# Mutating an antibody Fv against an Orientia tsutsugamushi tetratricopeptide repeat family protein

Target, a tetratricopeptide repeat family protein (possibly one domain of it): MRLGYIQEAIENYDIAIRYRPNYSEAYYNKGFTLAFLGQLQKAIEHFDLAIKYDPNDATAYCNKGYVLSMLKRYSEAIESCNLAIKYNLNCAEAYYRRGIIFEKLGKHQDAIKNYDIAININLILLKIILKKEYH

Starting Fv, numbered sequentially along each chain (H: is heavy, L: is light, and target residues have no prefix): VH: DVQLQESGPGLVKPSQSLSLTCSVTGYSITLFALWNWIRQFPGNKLEWMGYIFARGVTAYNPSLKNRVSITRDTSKNQFFLKLNSVTAEDTARYYCTRNLGADVYWGQGTLVTVSA VL: DIVMTQSQKFMSTSVGDRVSITCKASQNIGDYLAWYQQKPGQSPKLLIYSASTRNTGVPDRFTGSGSGTDFTLTINNMKSEDLADYFCQQVKTLPPTFGAGTKLELK

All structures and outcomes here come from computation, so none reflects a measured affinity.

## L:Y32R/L:L94G

The prediction flags L:Y32R/L:L94G as a possible no-op for affinity. In CDR-L1, L:Y32 lies against R2, L3 and G4 and hydrogen-bonds to R2 and Q7, whereas arginine holds only R2, bonding to its backbone. Glycine in CDR-L3 gives up most of L:L94's contact with Y5, though L:V91 now meets that ring. The contacts don't explain why these losses cost so little. The starting Fv remains the current lead.

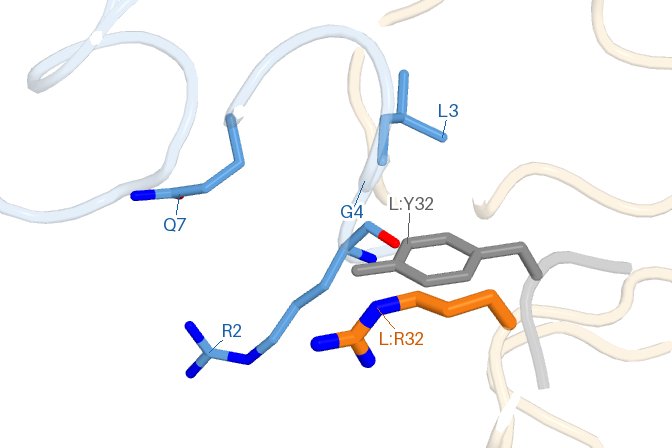
L:Y32R beside R2, L3, G4 and Q7, with the old side chain gray, the new one orange and target residues blue. Throughout, dashed lines are the polar contacts of just the one model drawn; the text goes by what most predictions agree on, which may be fewer bonds.

## H:L31I/H:N99Q

With H:L31I/H:N99Q applied, binding is predicted to go up. Isoleucine in CDR-H1 keeps the leucine's contacts with N63, Y66 and E93 and adds C62, so branching nearer the backbone may suit this helical surface. In CDR-H3, the longer glutamine trades F36 for L3, while H:L100 takes over F36. Either mutation could be responsible, and both enter the current lead.

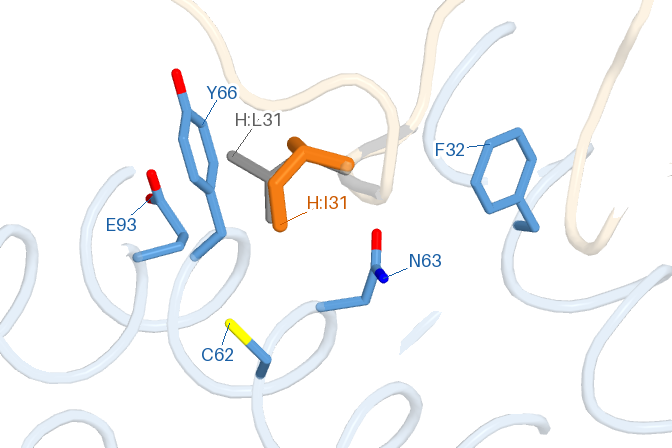
H:L31I with target F32, C62, N63, Y66 and E93.

## H:F32E/H:G101T

In the model, H:F32E/H:G101T performs far worse than the current lead. H:F32 sits among the target's F32, A35, Y66, V67 and M70. Glutamate picks up F36 but loses V67 and M70, and the backbone hydrogen bonds from H:30 and H:32 to N63 disappear. A charge in this hydrophobic patch is probably costly, despite the threonine in CDR-H3 gaining a backbone bond with M1.

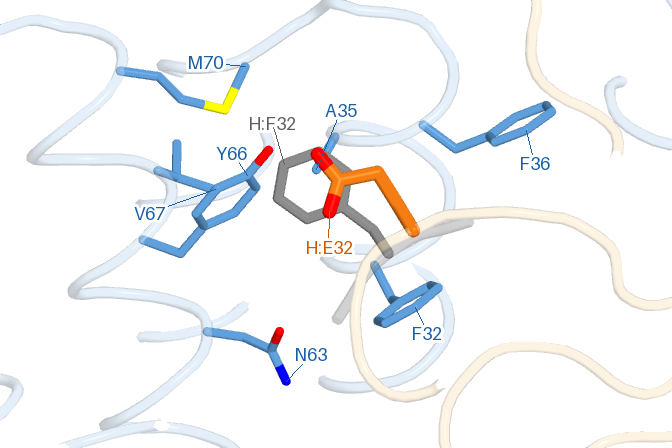
H:F32E among target F32, A35, F36, N63, Y66, V67 and M70.

## H:F32L/H:A33Y

H:F32L/H:A33Y is flagged for a large predicted affinity loss. Leucine is hydrophobic, yet it also misses V67 and M70, and CDR-H1 again loses its backbone bonds to N63. The new tyrosine only grazes the target's F32 and Y66. The patch may need the reach of a phenyl ring, although the bulk added next door could also be shifting the loop.

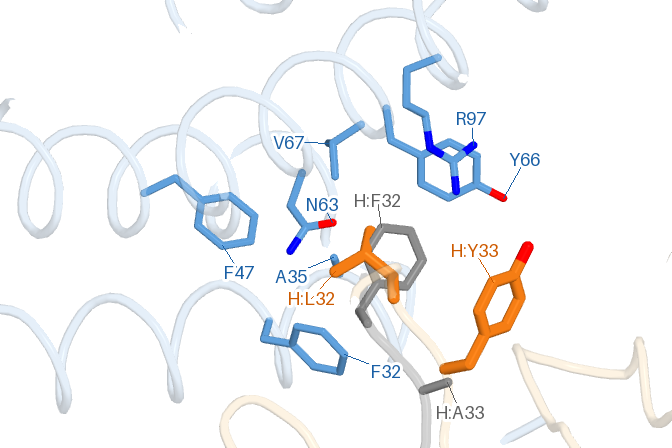
H:F32L/H:A33Y with target F32, A35, F47, N63, Y66, V67 and R97.

## H:A54G/H:Q99W

Apply H:A54G/H:Q99W and predicted binding stays flat. Removing the CDR-H2 methyl group weakens contact with the target's F32, while tryptophan keeps L3 and adds M1, and H:F53 gains I6. These changes may offset each other, or each may matter little. The current lead is unchanged.

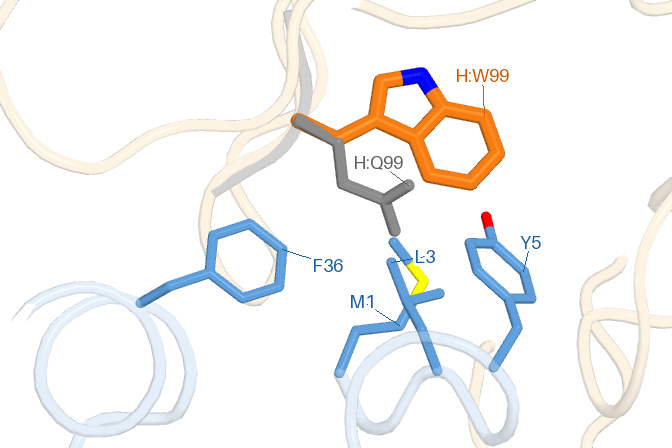
H:Q99W near M1, L3, Y5 and F36.

## H:Y51R/H:F53L

Against the target, H:Y51R/H:F53L is expected to perform far worse than the current lead. In CDR-H2, H:Y51 normally rests on Y5 and I6, and H:F53 on the target's F32, T33 and F36. The mutant has no reliable modelled pose, so its contacts can't be read. Swapping both rings for a charge and a smaller side chain plausibly undermines this largely nonpolar contact.

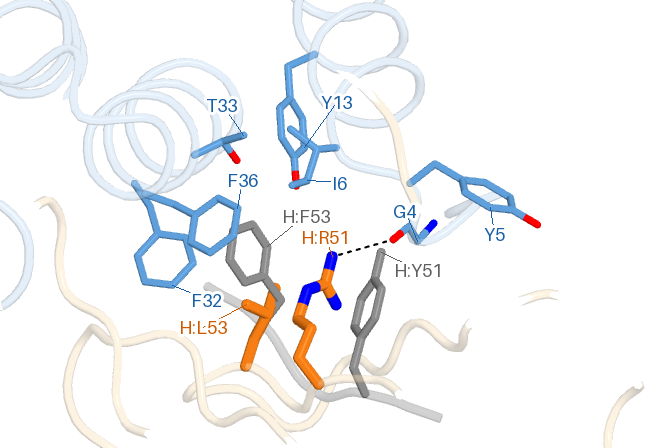
H:Y51R/H:F53L with target G4, Y5, I6, Y13, F32, T33 and F36.

## H:A102I/L:Y32R

The model flags H:A102I/L:Y32R as a possible affinity loss. This time the arginine only brushes R2 and G4, with no hydrogen bond to replace the tyrosine's. Isoleucine in CDR-H3 finds no stable partner where alanine skimmed M1, and the H:L100 contact with F36 and L:Y49 contact with M1 go too. L:Y32R was tolerated earlier, so the isoleucine or the changed background may be the difference.

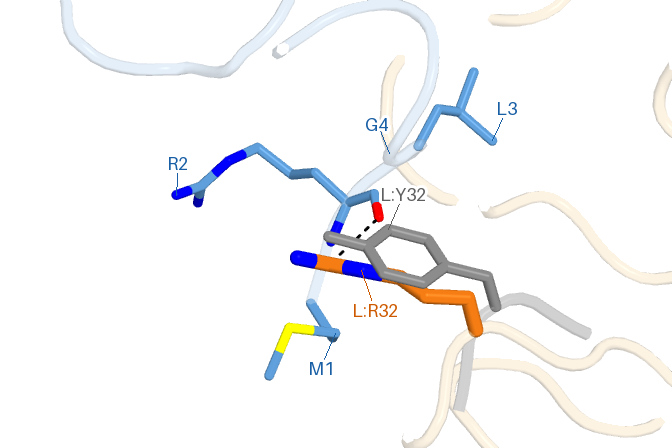
L:Y32R near M1, R2, L3 and G4.

## H:R55M/H:A102Y

If H:R55M/H:A102Y goes in, computed binding drops sharply. From CDR-H2, H:R55 forms salt bridges with E25 and D57 and leans on Y28. Methionine keeps Y28 but has no charge to offer the acids. The tyrosine does reach M1, but H:T30 loses its bond to N63. The missing salt bridges are a likely cause, though this pair doesn't isolate them.

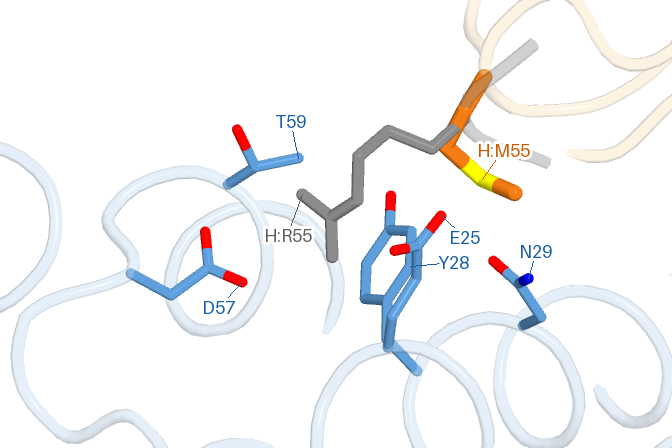
H:R55M with E25, Y28, N29, D57 and T59.

## H:T30M/H:V104D

H:T30M/H:V104D is predicted to outperform the current lead. Methionine preserves the CDR-H1 backbone bond to N63 and adds packing against C62, a reasonable partner for a nonpolar side chain. H:104 has no lasting target contact as valine or aspartate, so any contribution from it is unexplained. H:Q99 slips off L3. Both mutations are carried forward.

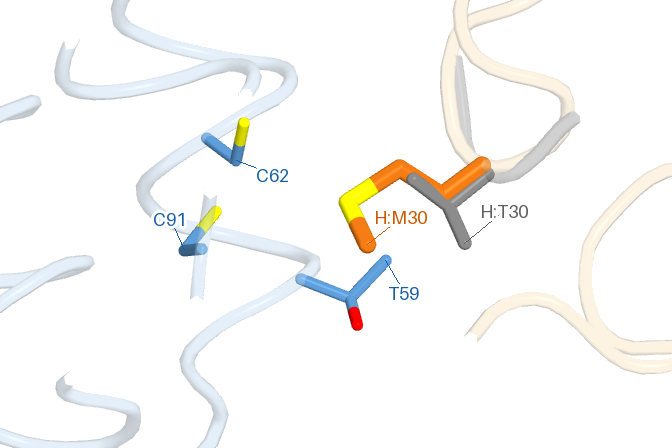
H:T30M beside T59, C62 and C91.

## H:Y27M/L:K92R

The flag on H:Y27M/L:K92R is a large predicted affinity loss. H:Y27 packs against Y66 from CDR-H1, whereas methionine leaves it and barely reaches L125 and I128. H:I31 also loses C62. In CDR-L3, arginine makes the same backbone bond with Y5 as lysine, which makes the lost aromatic contact the likelier explanation.

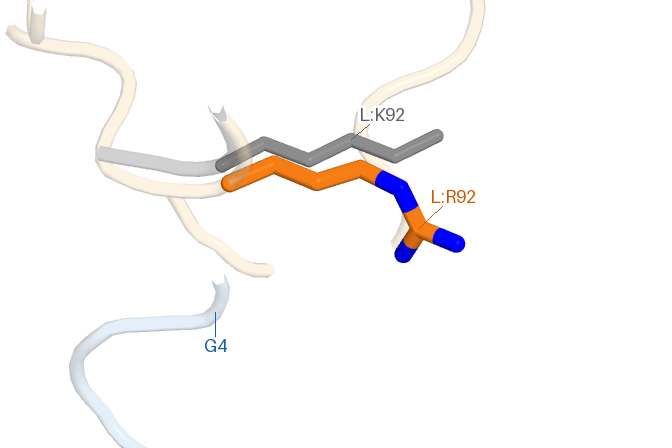
L:K92R next to G4.

## H:L34Y/H:A102L

Introduce H:L34Y/H:A102L and binding is expected to fall steeply. Tyrosine in CDR-H1 touches I6 and F36 just as leucine does, but H:Y51 loses I6 and H:F53 loses T33 and F36. The larger ring may be crowding out its neighbors. H:L102 merely skims R2 in place of M1, and a new salt bridge from H:D104 to R2 doesn't rescue the design.

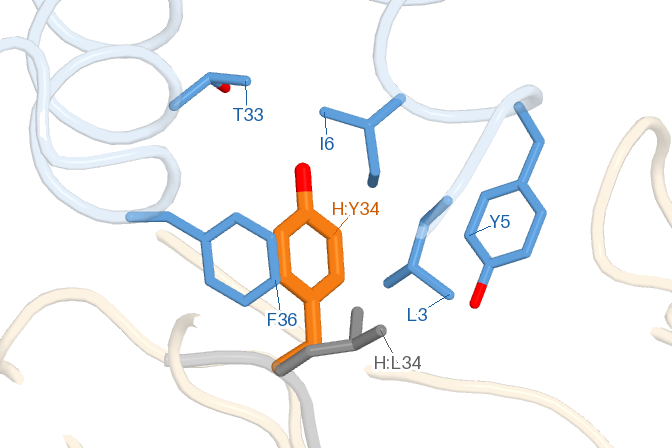
H:L34Y with L3, Y5, I6, T33 and F36.

## H:I31V/H:Q99W

By prediction, H:I31V/H:Q99W fares far worse than the current lead. Valine, one carbon shorter, keeps Y66 and E93 but loses C62 and N63. Tryptophan packs on L3, which the glutamine only grazes, and R2 exchanges its bonds to L:D31 and L:Y32 for H:G101, H:D104 and L:Y36. The earlier tolerance of H:Q99W points toward the valine, but that was in another background, and the rearrangement around R2 may also matter.

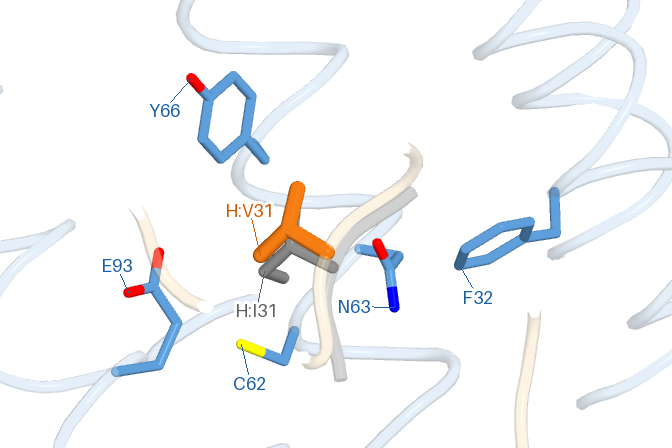
H:I31V with target F32, C62, N63, Y66 and E93.

## H:L34N/H:Y51R/L:Y49R/L:K92R

The calculation flags H:L34N/H:Y51R/L:Y49R/L:K92R for a large affinity loss. No trustworthy pose emerges, as in the other design containing H:Y51R. In the current lead, H:L34 and H:Y51 together cover Y5, I6 and F36, and framework residue L:Y49 covers M1. Polar or charged replacements probably suit those surfaces poorly, but the blame can't be divided.

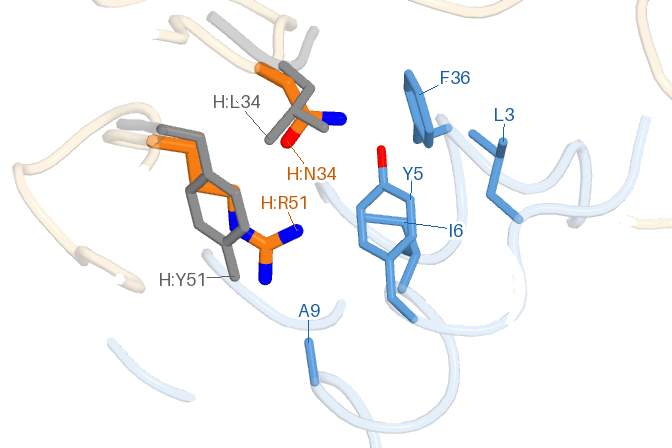
H:L34N/H:Y51R with L3, Y5, I6, A9 and F36.

## H:I29L/H:M30I/H:T58K/L:V91A

With H:I29L/H:M30I/H:T58K/L:V91A in place, modelled binding goes up. H:I30 retains C62 and the backbone bond to N63 while adding E93. L:A91 gives up M1 but keeps L3 and its backbone bond with G4. Neither H:29 nor H:58 contacts the target consistently, before or after.

CDR-H2 also engages more: H:F53 gains I6, H:A54 meets N29, and H:R55 makes a backbone hydrogen bond to N29, although L:Y32 loses its bond to Q7. The loops may be seating better, but no single mutation can claim the credit. All four join the current lead.

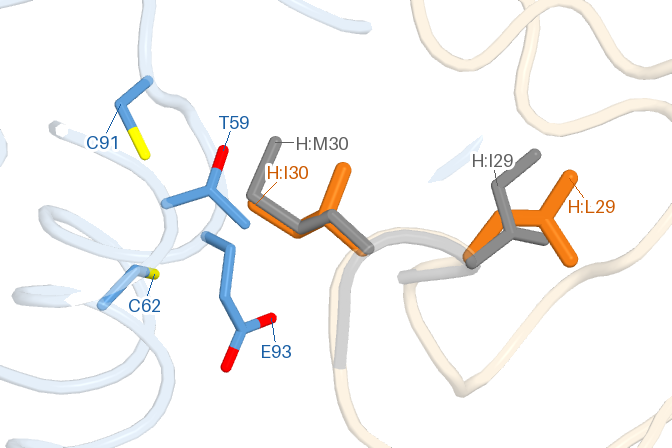
H:I29L/H:M30I near T59, C62, C91 and E93.

## H:F32P/L:K92F

H:F32P/L:K92F performs far worse than the current lead in the prediction. Like glutamate and leucine before it, proline loses V67 and the backbone bond to N63, despite touching F36. H:Y27 also leaves Y66, and H:I31 leaves C62 and N63. L:F92 retains the backbone bond with Y5, so the likelier problem is CDR-H1 losing the phenyl ring that seems to hold it in place.

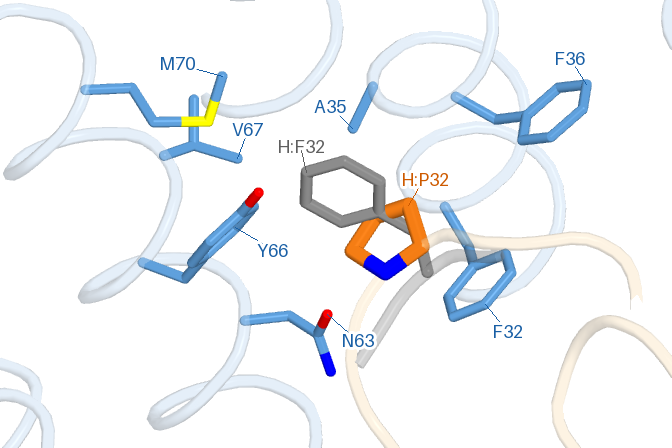
H:F32P among target F32, A35, F36, N63, Y66, V67 and M70.

## H:R55P/H:L100F

H:R55P/H:L100F draws a flag for a large computed affinity loss. Proline makes no lasting target contact, forfeiting the salt bridges to E25 and D57, the packing on Y28 and the bond to N29. H:A54 loses N29 as well. Phenylalanine in CDR-H3 meets F36 as leucine does, so suspicion falls mainly on removing the arginine.

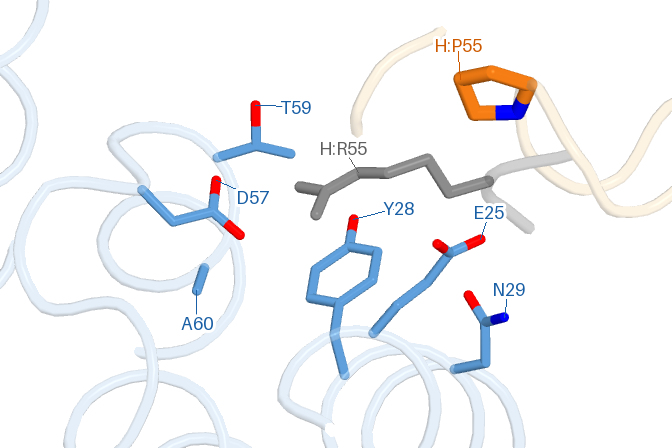
H:R55P with E25, Y28, N29, D57, T59 and A60.

## H:S28A/H:R55T/L:K92L/L:L94F

If H:S28A/H:R55T/L:K92L/L:L94F is applied, predicted binding goes down sharply. H:A28 still touches E93, L:L92 keeps the backbone bond with Y5, and L:F94 still packs on Y5. Threonine settles against N29 and the target's F32 but, being short and neutral, cannot pair with E25 or D57. H:I30 also loses C62. Missing salt bridges are the common thread in every H:R55 replacement.

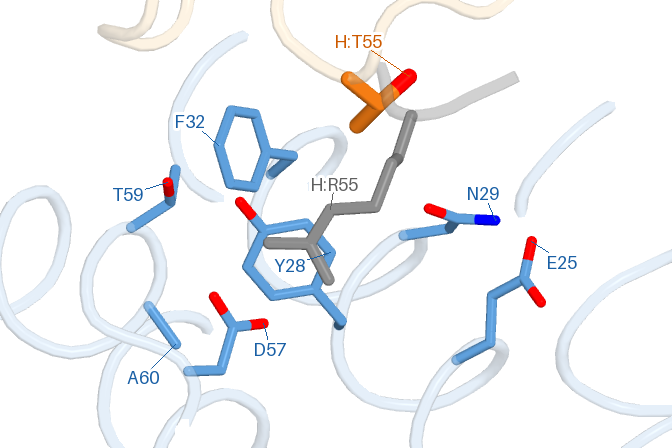
H:R55T with target E25, Y28, N29, F32, D57, T59 and A60.

## The final design and what the target wants

The best design carries H:I29L/H:T30I/H:L31I/H:T58K/H:N99Q/H:V104D/L:V91A relative to the start. It is predicted to bind far better than the starting Fv, with a confidently modelled interface.

Final sequence: VH: DVQLQESGPGLVKPSQSLSLTCSVTGYSLIIFALWNWIRQFPGNKLEWMGYIFARGVKAYNPSLKNRVSITRDTSKNQFFLKLNSVTAEDTARYYCTRQLGADDYWGQGTLVTVSA VL: DIVMTQSQKFMSTSVGDRVSITCKASQNIGDYLAWYQQKPGQSPKLLIYSASTRNTGVPDRFTGSGSGTDFTLTINNMKSEDLADYFCQQAKTLPPTFGAGTKLELK

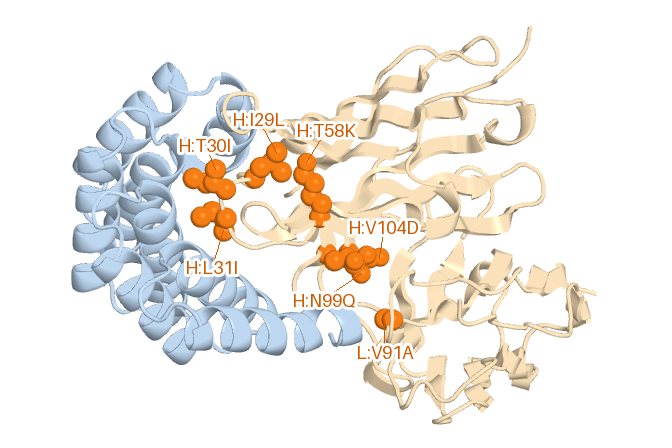
The whole final complex, with the target pale blue, the binder pale orange and side chains that differ from the start as orange spheres.

Mutations always came in groups, so preferences at single positions are inferences. In CDR-H1, the predictions favor phenylalanine at H:32 for the hydrophobic patch around Y66 and V67, tyrosine at H:27 against Y66, and isoleucines at H:30 and H:31 reaching C62 and E93, with the backbone bonds to N63 intact.

They also favor leucine at H:34 and aromatics at H:51 and H:53 to cover the surface formed by Y5, I6, F32 and F36. H:55 appears to need a long, positively charged side chain for E25 and D57. The light chain holds the target's N-terminal end, with L:D31 and L:Y32 at R2 and backbone bonds from L:91 and L:92 to G4 and Y5. Alanine is enough at L:91, and none of the replacements at L:92 appears in an improved design.

The predictions argue against shrinking or charging H:32, neutralizing H:55, putting arginine at H:51, shortening H:31 to valine, making H:34 bulky or polar, and enlarging H:A102. A new contact elsewhere seldom makes up for disturbing these positions.